# Side-chain substitutions in a minibinder for cytochrome C

Our target is cytochrome C from Betaproteobacteria.

Target sequence: MRSLRVMWACCAALWLPSVAFADAQAGATKAAVCSACHGLTGNSTTGEYPSLAGQTARYLYLQLRDFKAGRRSDPRMSPMAANLSPDDMHDLADYFASQKLVATDFKADAVKVDAGRKKSEELLCTMCHLGGFTGQNEMPRVAGQQYTYIVKQLQDFRAKNRTNDAGNMTSVTKTLTDADIENLANYIANLQ

Starting binder sequence: MSSPPTSTPAARRQAIRDGDQLLRDIAADPTITRFRGMRSLLELLEAAPLSRKDKHALEDEYRQRLNRIMDQRPFNPDDAQ

Here is the predicted structure of the unmutated complex.
Amino acid sequence: MRSLRVMWACCAALWLPSVAFADAQAGATKAAVCSACHGLTGNSTTGEYPSLAGQTARYLYLQLRDFKAGRRSDPRMSPMAANLSPDDMHDLADYFASQKLVATDFKADAVKVDAGRKKSEELLCTMCHLGGFTGQNEMPRVAGQQYTYIVKQLQDFRAKNRTNDAGNMTSVTKTLTDADIENLANYIANLQ
Amino acid sequence: MSSPPTSTPAARRQAIRDGDQLLRDIAADPTITRFRGMRSLLELLEAAPLSRKDKHALEDEYRQRLNRIMDQRPFNPDDAQ
Repeated sequence: MRSLRVMWACCAALWLPSVAFADAQAGATKAAVCSACHGLTGNSTTGEYPSLAGQTARYLYLQLRDFKAGRRSDPRMSPMAANLSPDDMHDLADYFASQKLVATDFKADAVKVDAGRKKSEELLCTMCHLGGFTGQNEMPRVAGQQYTYIVKQLQDFRAKNRTNDAGNMTSVTKTLTDADIENLANYIANLQ
Repeated sequence: MSSPPTSTPAARRQAIRDGDQLLRDIAADPTITRFRGMRSLLELLEAAPLSRKDKHALEDEYRQRLNRIMDQRPFNPDDAQ
């Protein structure tokens, strides 16, 4: 009689964990190689590397594909993307998109934040990035991104060192001053 | 850039007509990507002689309508080139 109760408990425990646990590990396993730069959950701790947590899955997939195809170039990401399959790109995109973005330690300048907000309204940034800069579909979340990364991307679009934007960001950035870029980056990096 | 001018009712009506036509053209052409559609709508708003407030109101309308068109299309990443 006592052995029958132990058998019932063991059978019940085996039903639940296998399905949920397998799916979670498949995403995390492929992402492990990315963690040295982007953090384990896609929360970067250095301004050089963007956070990927909470990014749109479609934007992430497209960036990995564009790095692999040479439509976007970076000394670190281009070789990292070179050997990814389409399935790898989808799995990585889904994994990081499912992660929660955590606030960075960036200390925004209140004057520059206000100037950046006004500039973003002048440029109609929210048409693509949405009102919270959370992104949608092919348009990235940029709210709470690393300050230094935002500055570099705006500079690279303006200089046409990055052009995988169908003319959107290159046109928006064409007339931005260095002060405009700093102010926008202060504003956007300070968003949640 | 200086403060944008106050929008006239005629300028607002023209922007609405131009936006409606552009969105119909986008809907009729399945080769237009979300990027190209957004770029075209943004260019239309940038050129419109409207106040910043009126441009932001049309931005929301244009974005929602474009997304309704695009969300009905299959995603093909090769078309984003």

Every structure and binding effect we discuss is predicted by computation rather than measured in a laboratory.

## L to Q at position 41, K to N at 55, H to R at 56, D to E at 71

We begin with four substitutions together. In the binder's second helix, L41 rests on target M127. In its third, K55 and H56 lie against target L124, H56 also hydrogen-bonds to the backbone of target E121, and D71 grazes target N137.

The result is a large predicted loss, so the starting design remains our parent sequence. The variant cannot be placed reliably on the target. Disturbed packing around target L124 and M127 may contribute, but we cannot single out a substitution.

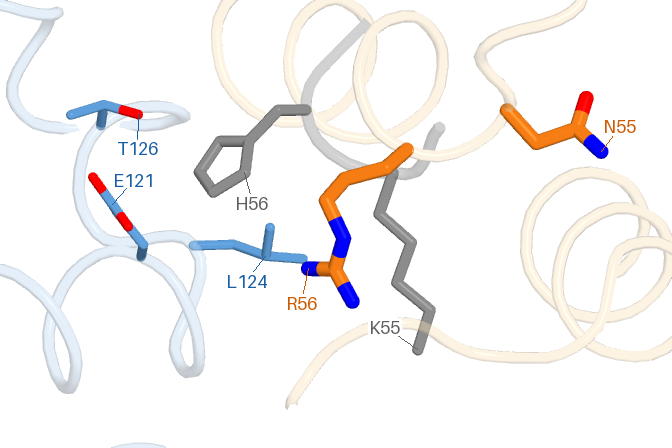
H to R at 56 and K to N at 55, overlaid on the parent's pose near target E121, L124 and T126, with old side chains gray, new ones orange and target residues blue. Dashes in these pictures mark polar contacts in a single prediction; the discussion ignores those that don't recur across predictions.

## A to D at position 80

Out in the binder's tail, A80 lightly brushes target L62 and R65. With aspartate here, predicted binding is essentially unchanged, and we keep alanine. D80 forms a salt bridge with target R65, while binder Q81 loses its hydrogen bond to target R71. Perhaps these offset each other, or an exposed charge pair is simply worth little.

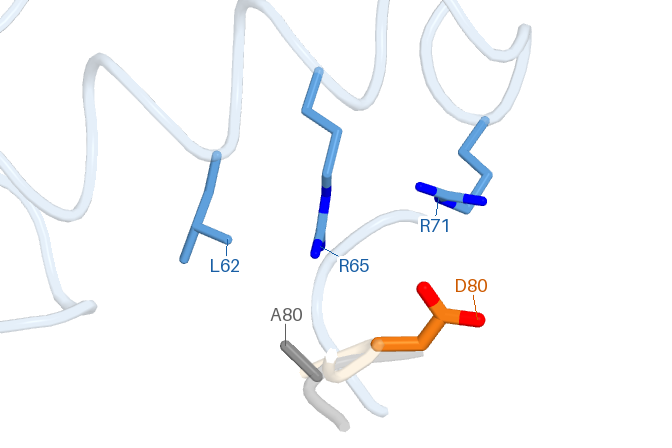
A to D at position 80, with target L62, R65 and R71.

## L to P at position 45, K to I at 55, R to T at 63, D to T at 78

Binder L45 and K55 both touch target L124, and L45 also reaches M127. Binder R63 lies along target M127 and L130 and hydrogen-bonds to the backbone of T126. In the tail, D78 just reaches target R65.

This variant is a far poorer predicted binder, and we set it aside. It yields no dependable model of the complex. Proline lacks the backbone hydrogen that a helix needs, making it a suspect, although the other substitutions could matter too.

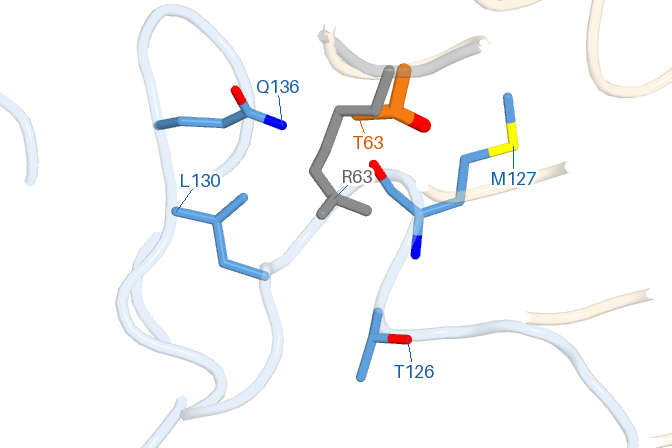
R to T at position 63, overlaid on the parent's pose beside target T126, M127, L130 and Q136.

## R to F at position 52, E to L at 59, R to K at 63, P to D at 77

Along the binder's third helix, R52 leans on target E121 and E122, E59 hydrogen-bonds to target T126 and the M127 backbone, and R63 bonds to the T126 backbone. The tail's P77 sits against target Y61 and R65.

We get a large predicted loss, and the parent sequence stands. The new contacts are too uncertain to read. Altering the helix and the tail together may remove too much support at once.

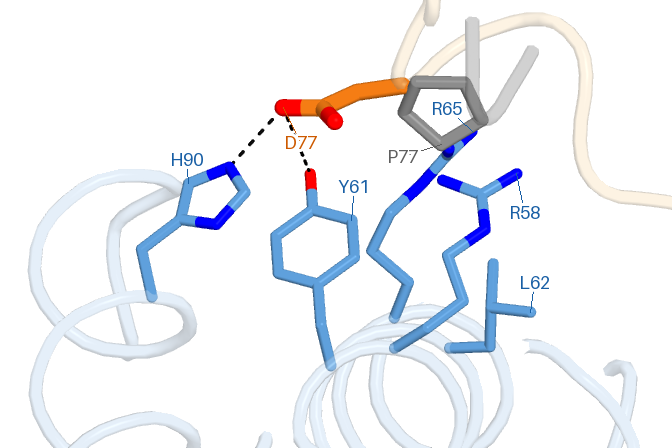
P to D at position 77, with target R58, Y61, L62, R65 and H90.

## M to H at position 1, F to S at 35, L to V at 42, D to S at 78

On the binder's second helix, F35 fits against target E138, M139 and A166, and L42 covers target L124 and M127. Binder M1 has no lasting contact, and D78 skims target R65.

The variant is a poorer predicted binder and is dropped. Its placement is uncertain, so we can only suggest that the smaller side chains at 35 and 42 leave nonpolar surface uncovered.

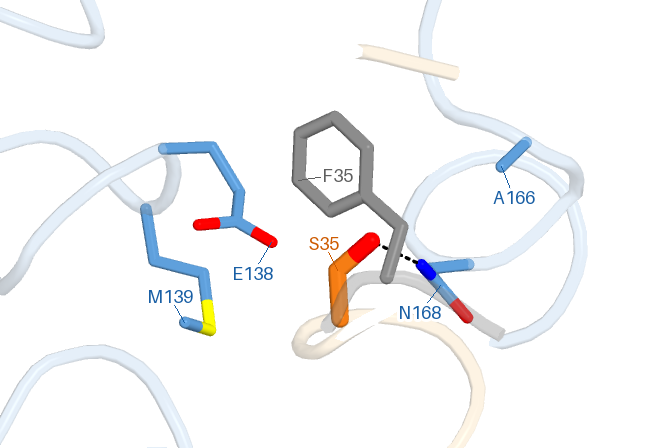
F to S at position 35, with target E138, M139, A166 and N168.

## R to K at position 52

Now consider binder R52 alone, lying against target E121 and E122. Lysine makes no appreciable difference to the prediction and is not adopted. It keeps the positive charge but has no stable contact, which suggests that arginine's packing contributes little.

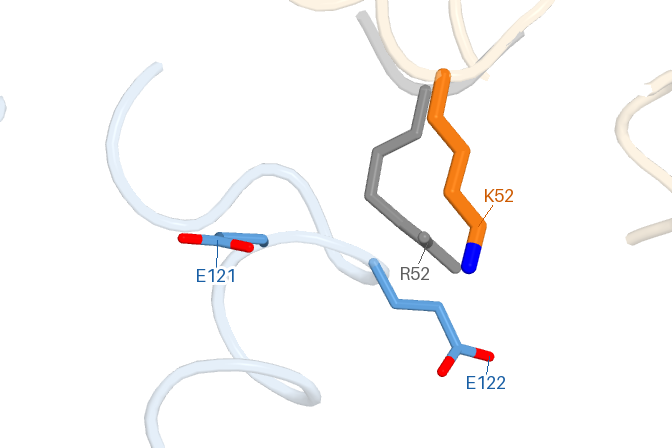
R to K at position 52, beside target E121 and E122.

## R to Q at position 52

The same arginine, beside the same target glutamates, now becomes neutral glutamine. This brings a predicted gain, and Q52 enters the parent sequence.

Glutamine only grazes target E121, E122 and L124, and binder Q81 loses touch with target R71, so the contacts do not explain the gain. An uncharged side chain may suit this spot better, despite its acidic neighbors.

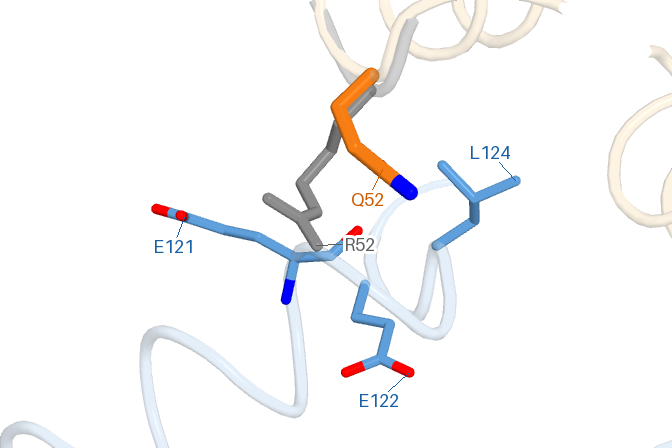
R to Q at position 52, with target E121, E122 and L124.

## E to L at position 46

Binder E46, in the second helix, has no consistent partner on the target. Substituting leucine gives a large predicted gain, and we carry it forward.

L46 nestles against target L123 and L124. A carboxylate is costly to bury beside such side chains, whereas leucine can shield them from water. The likely benefit is an extension of the helix's hydrophobic face, enough to outweigh losses such as the hydrogen bond from binder P77 to target R65.

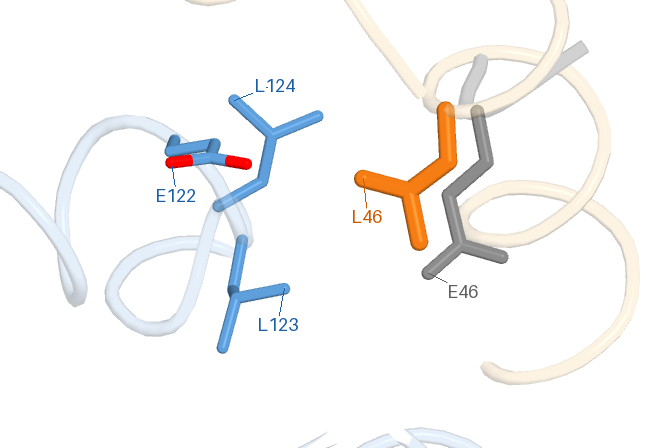
E to L at position 46, with target E122, L123 and L124.

## E to A at position 59

Recall that binder E59 touches target T126 and M127 and hydrogen-bonds to both. Trimming it to alanine leaves predicted binding about level, so the parent sequence is unchanged.

A59 gives up the bonds but still touches target M127, where binder L45 and R63 now settle as L41 withdraws. Either that repacking compensates, or the hydrogen bonds add little over bonding to water.

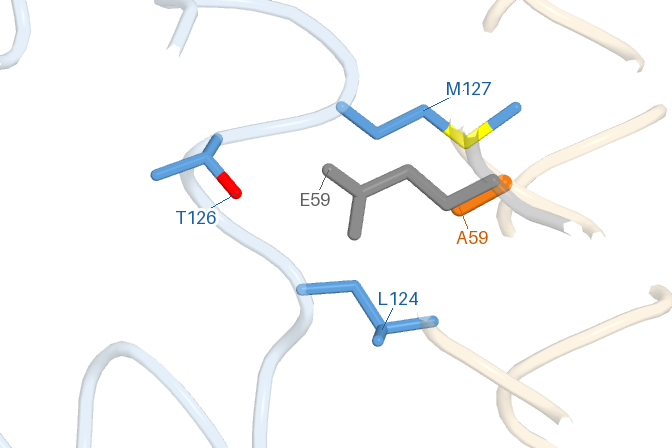
E to A at position 59, with target L124, T126 and M127.

## F to L at position 35

The ring of binder F35 contacts target E138, M139 and A166, with a backbone hydrogen bond linking the residue to target N168. The leucine variant is a comparable predicted binder, and the parent sequence stays. L35 preserves all these contacts, so a sizable nonpolar side chain seems sufficient, aromatic or otherwise.

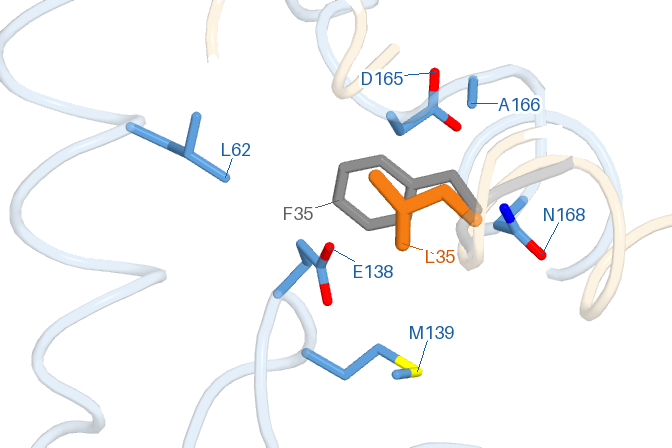
F to L at position 35, with target residues including E138, M139, A166 and N168.

## R to Y at position 34

Binder R34, in the second helix, lies across target N137, E138 and M139. It forms a salt bridge with E138 but also sits near the positive charge of target R58.

Tyrosine produces a predicted loss, and we retain arginine. Y34 keeps the packing and hydrogen-bonds to target Q136, but the salt bridge disappears, as does one between binder D78 and target R65. Those attractions apparently matter more than relief from the nearby repulsion.

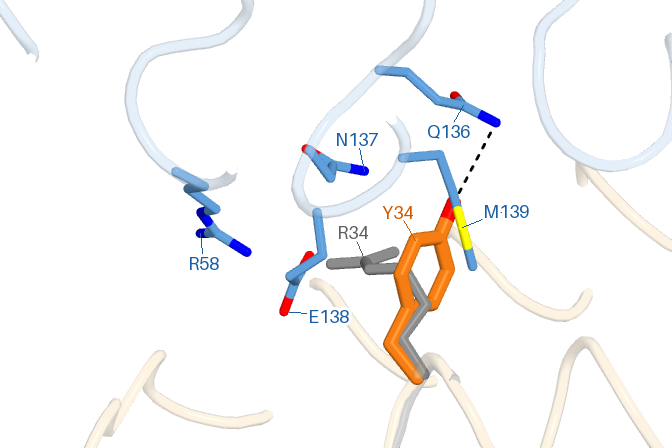
R to Y at position 34, with target R58, Q136, N137, E138 and M139.

## Q to L at position 52

In the current parent sequence, Q52 hydrogen-bonds to the backbone of target E121. Leucine brings neither a predicted gain nor a loss, and glutamine stays. L52 rests on target E122 instead, suggesting that the hydrogen bond is dispensable and either uncharged residue will serve.

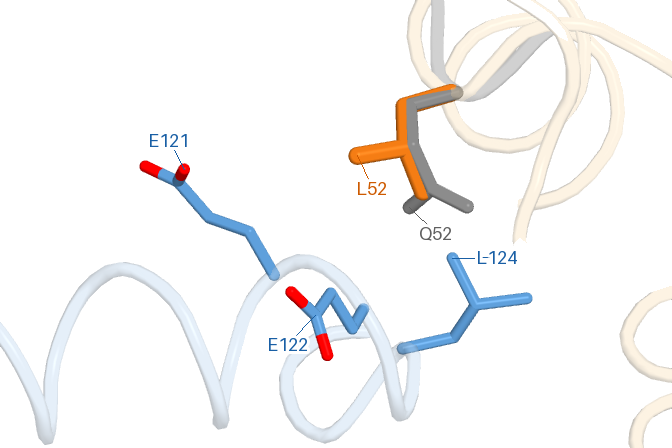
Q to L at position 52, with target E121, E122 and L124.

## F to L at position 35, E to F at 43, E to A at 59, D to A at 79

We have met binder F35, against target E138, M139 and A166, and binder E59, bonded to target T126 and M127. The second helix's E43 only brushes target S171, and the tail's D79 has no persistent contact.

Together these substitutions make a better predicted binder, and all four join the parent sequence. L35 preserves its contacts, and A59 touches target M127. F43 lies against target S171 and V172, while A79 makes a backbone hydrogen bond to target R65. Nearby, binder R36 reaches target A166, and binder R39 trades its bond to A166 for bonds to target G167 and S171.

Since the substitutions at 35 and 59 are neutral individually, the gain plausibly involves 43 or 79. Neither is tested alone, however, and the combination may matter.

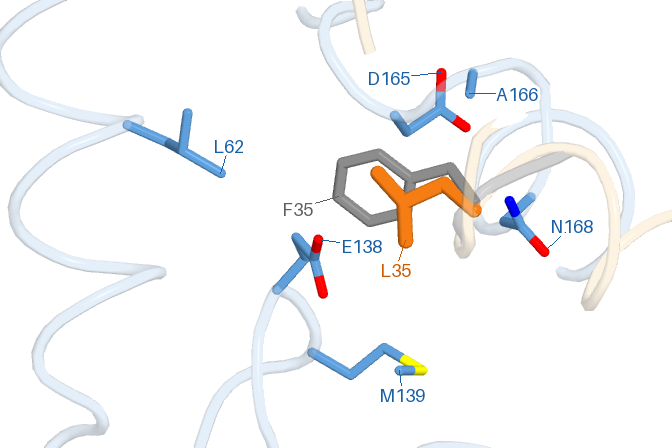
F to L at position 35, with target L62, E138, M139, D165, A166 and N168.

## L to V at position 41

Binder L41 now makes only glancing contact with target M127. With valine the prediction holds steady, and we keep leucine. V41 sits more closely on that methionine, but binder L45 loses it and binder F43 loses target V172. The packing seems merely redistributed.

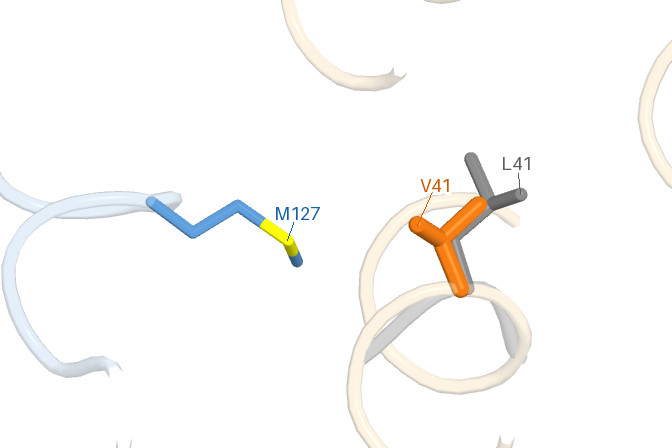
L to V at position 41, beside target M127.

## R to H at position 39

In the binder's second helix, R39 lies along target G167 and N168. It hydrogen-bonds to target S171 and the G167 backbone, and through its own backbone to N168. Histidine gives a similar predicted binder and is not carried forward. It reproduces all these contacts, so arginine's length and charge appear unnecessary.

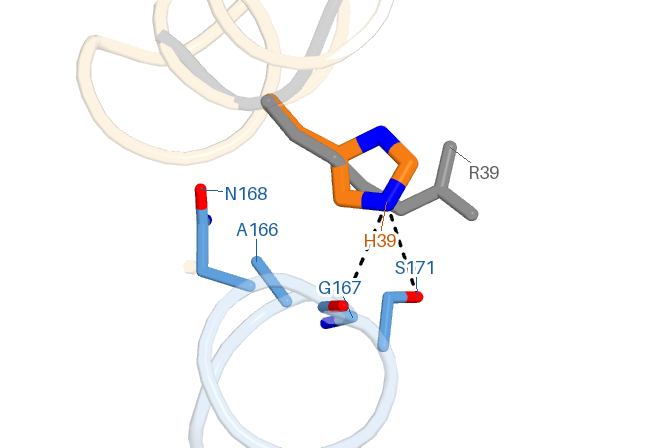
R to H at position 39, with target A166, G167, N168 and S171.

## R to K at position 39

What happens when binder R39, with its bonds to target G167, N168 and S171, becomes lysine? Predicted binding is about the same, and arginine remains. K39 loses the bonds to G167 and S171 while retaining the packing and the backbone bond to N168. We infer that the lost bonds contribute little.

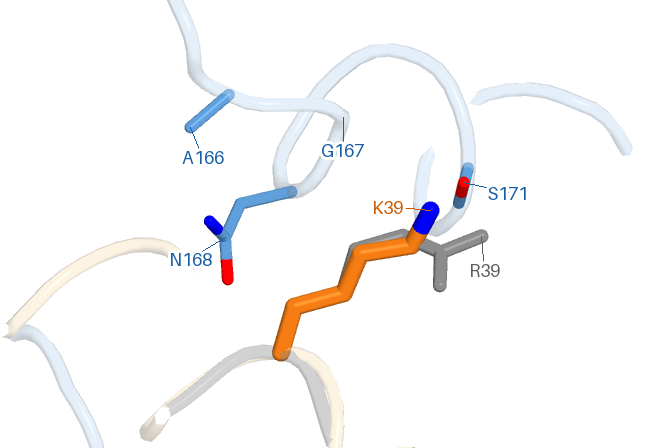
R to K at position 39, with target A166, G167, N168 and S171.

## Q to L at position 52, revisited

In this parent sequence, Q52 only skirts target E121, E122 and L124. Leucine again leaves the prediction level, so we keep glutamine. L52 makes fuller contact with the glutamates, but extra packing on this polar patch seems to offer little.

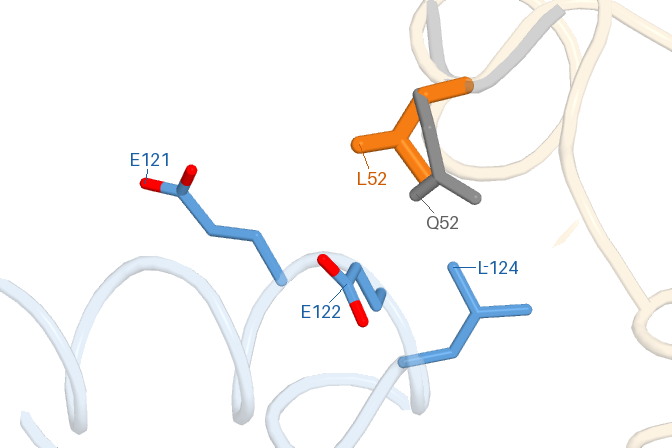
Q to L at position 52, near target E121, E122 and L124.

## What this target wants from a binder

The best design overall is a far better predicted binder than the start. It carries F to L at position 35, E to F at 43, E to L at 46, R to Q at 52, E to A at 59 and D to A at 79.

Final binder sequence: MSSPPTSTPAARRQAIRDGDQLLRDIAADPTITRLRGMRSLLFLLLAAPLSQKDKHALADEYRQRLNRIMDQRPFNPDAAQ

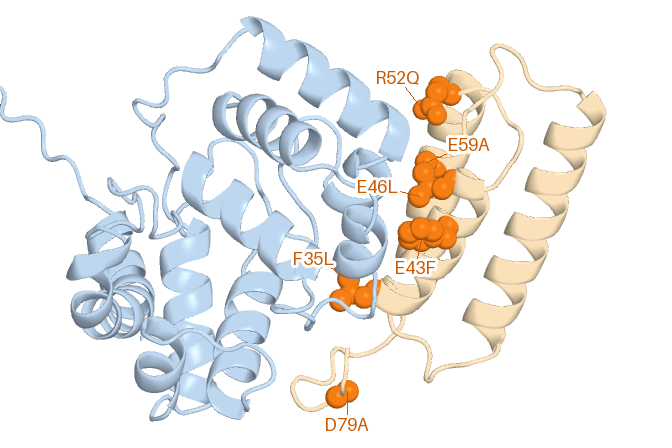
The whole final complex, with the target pale blue, the binder pale orange and side chains that differ from the start as orange spheres.

Above all, the predictions favor a hydrophobic helix face over target L123, L124, M127 and M139. Binder M38, L42 and L45 supply its middle, with leucine or phenylalanine at 35. Leucine at 46 gives the clearest predicted gain from a single substitution. Phenylalanine at 43 extends the face toward target V172, though its support, like that for alanine at 79, comes only from a combined variant.

Around that face, the predictions favor arginine at binder position 34, paired with target E138, and uncharged glutamine or leucine at 52. Position 39 accepts arginine, histidine or lysine, 41 accepts leucine or valine, and 59 accepts glutamate or alanine. In the modelled complex, binder K55, H56, R63 and N67 add contacts from the third helix, while the tail's F75 and P77 cover target L62 and Y61.

The predictions argue against trading the salt bridge at 34 for tyrosine. More tentatively, because those substitutions come in groups, they disfavor small or polar residues in the hydrophobic face, proline within the second helix, and changing several contacts of the third helix and tail at once.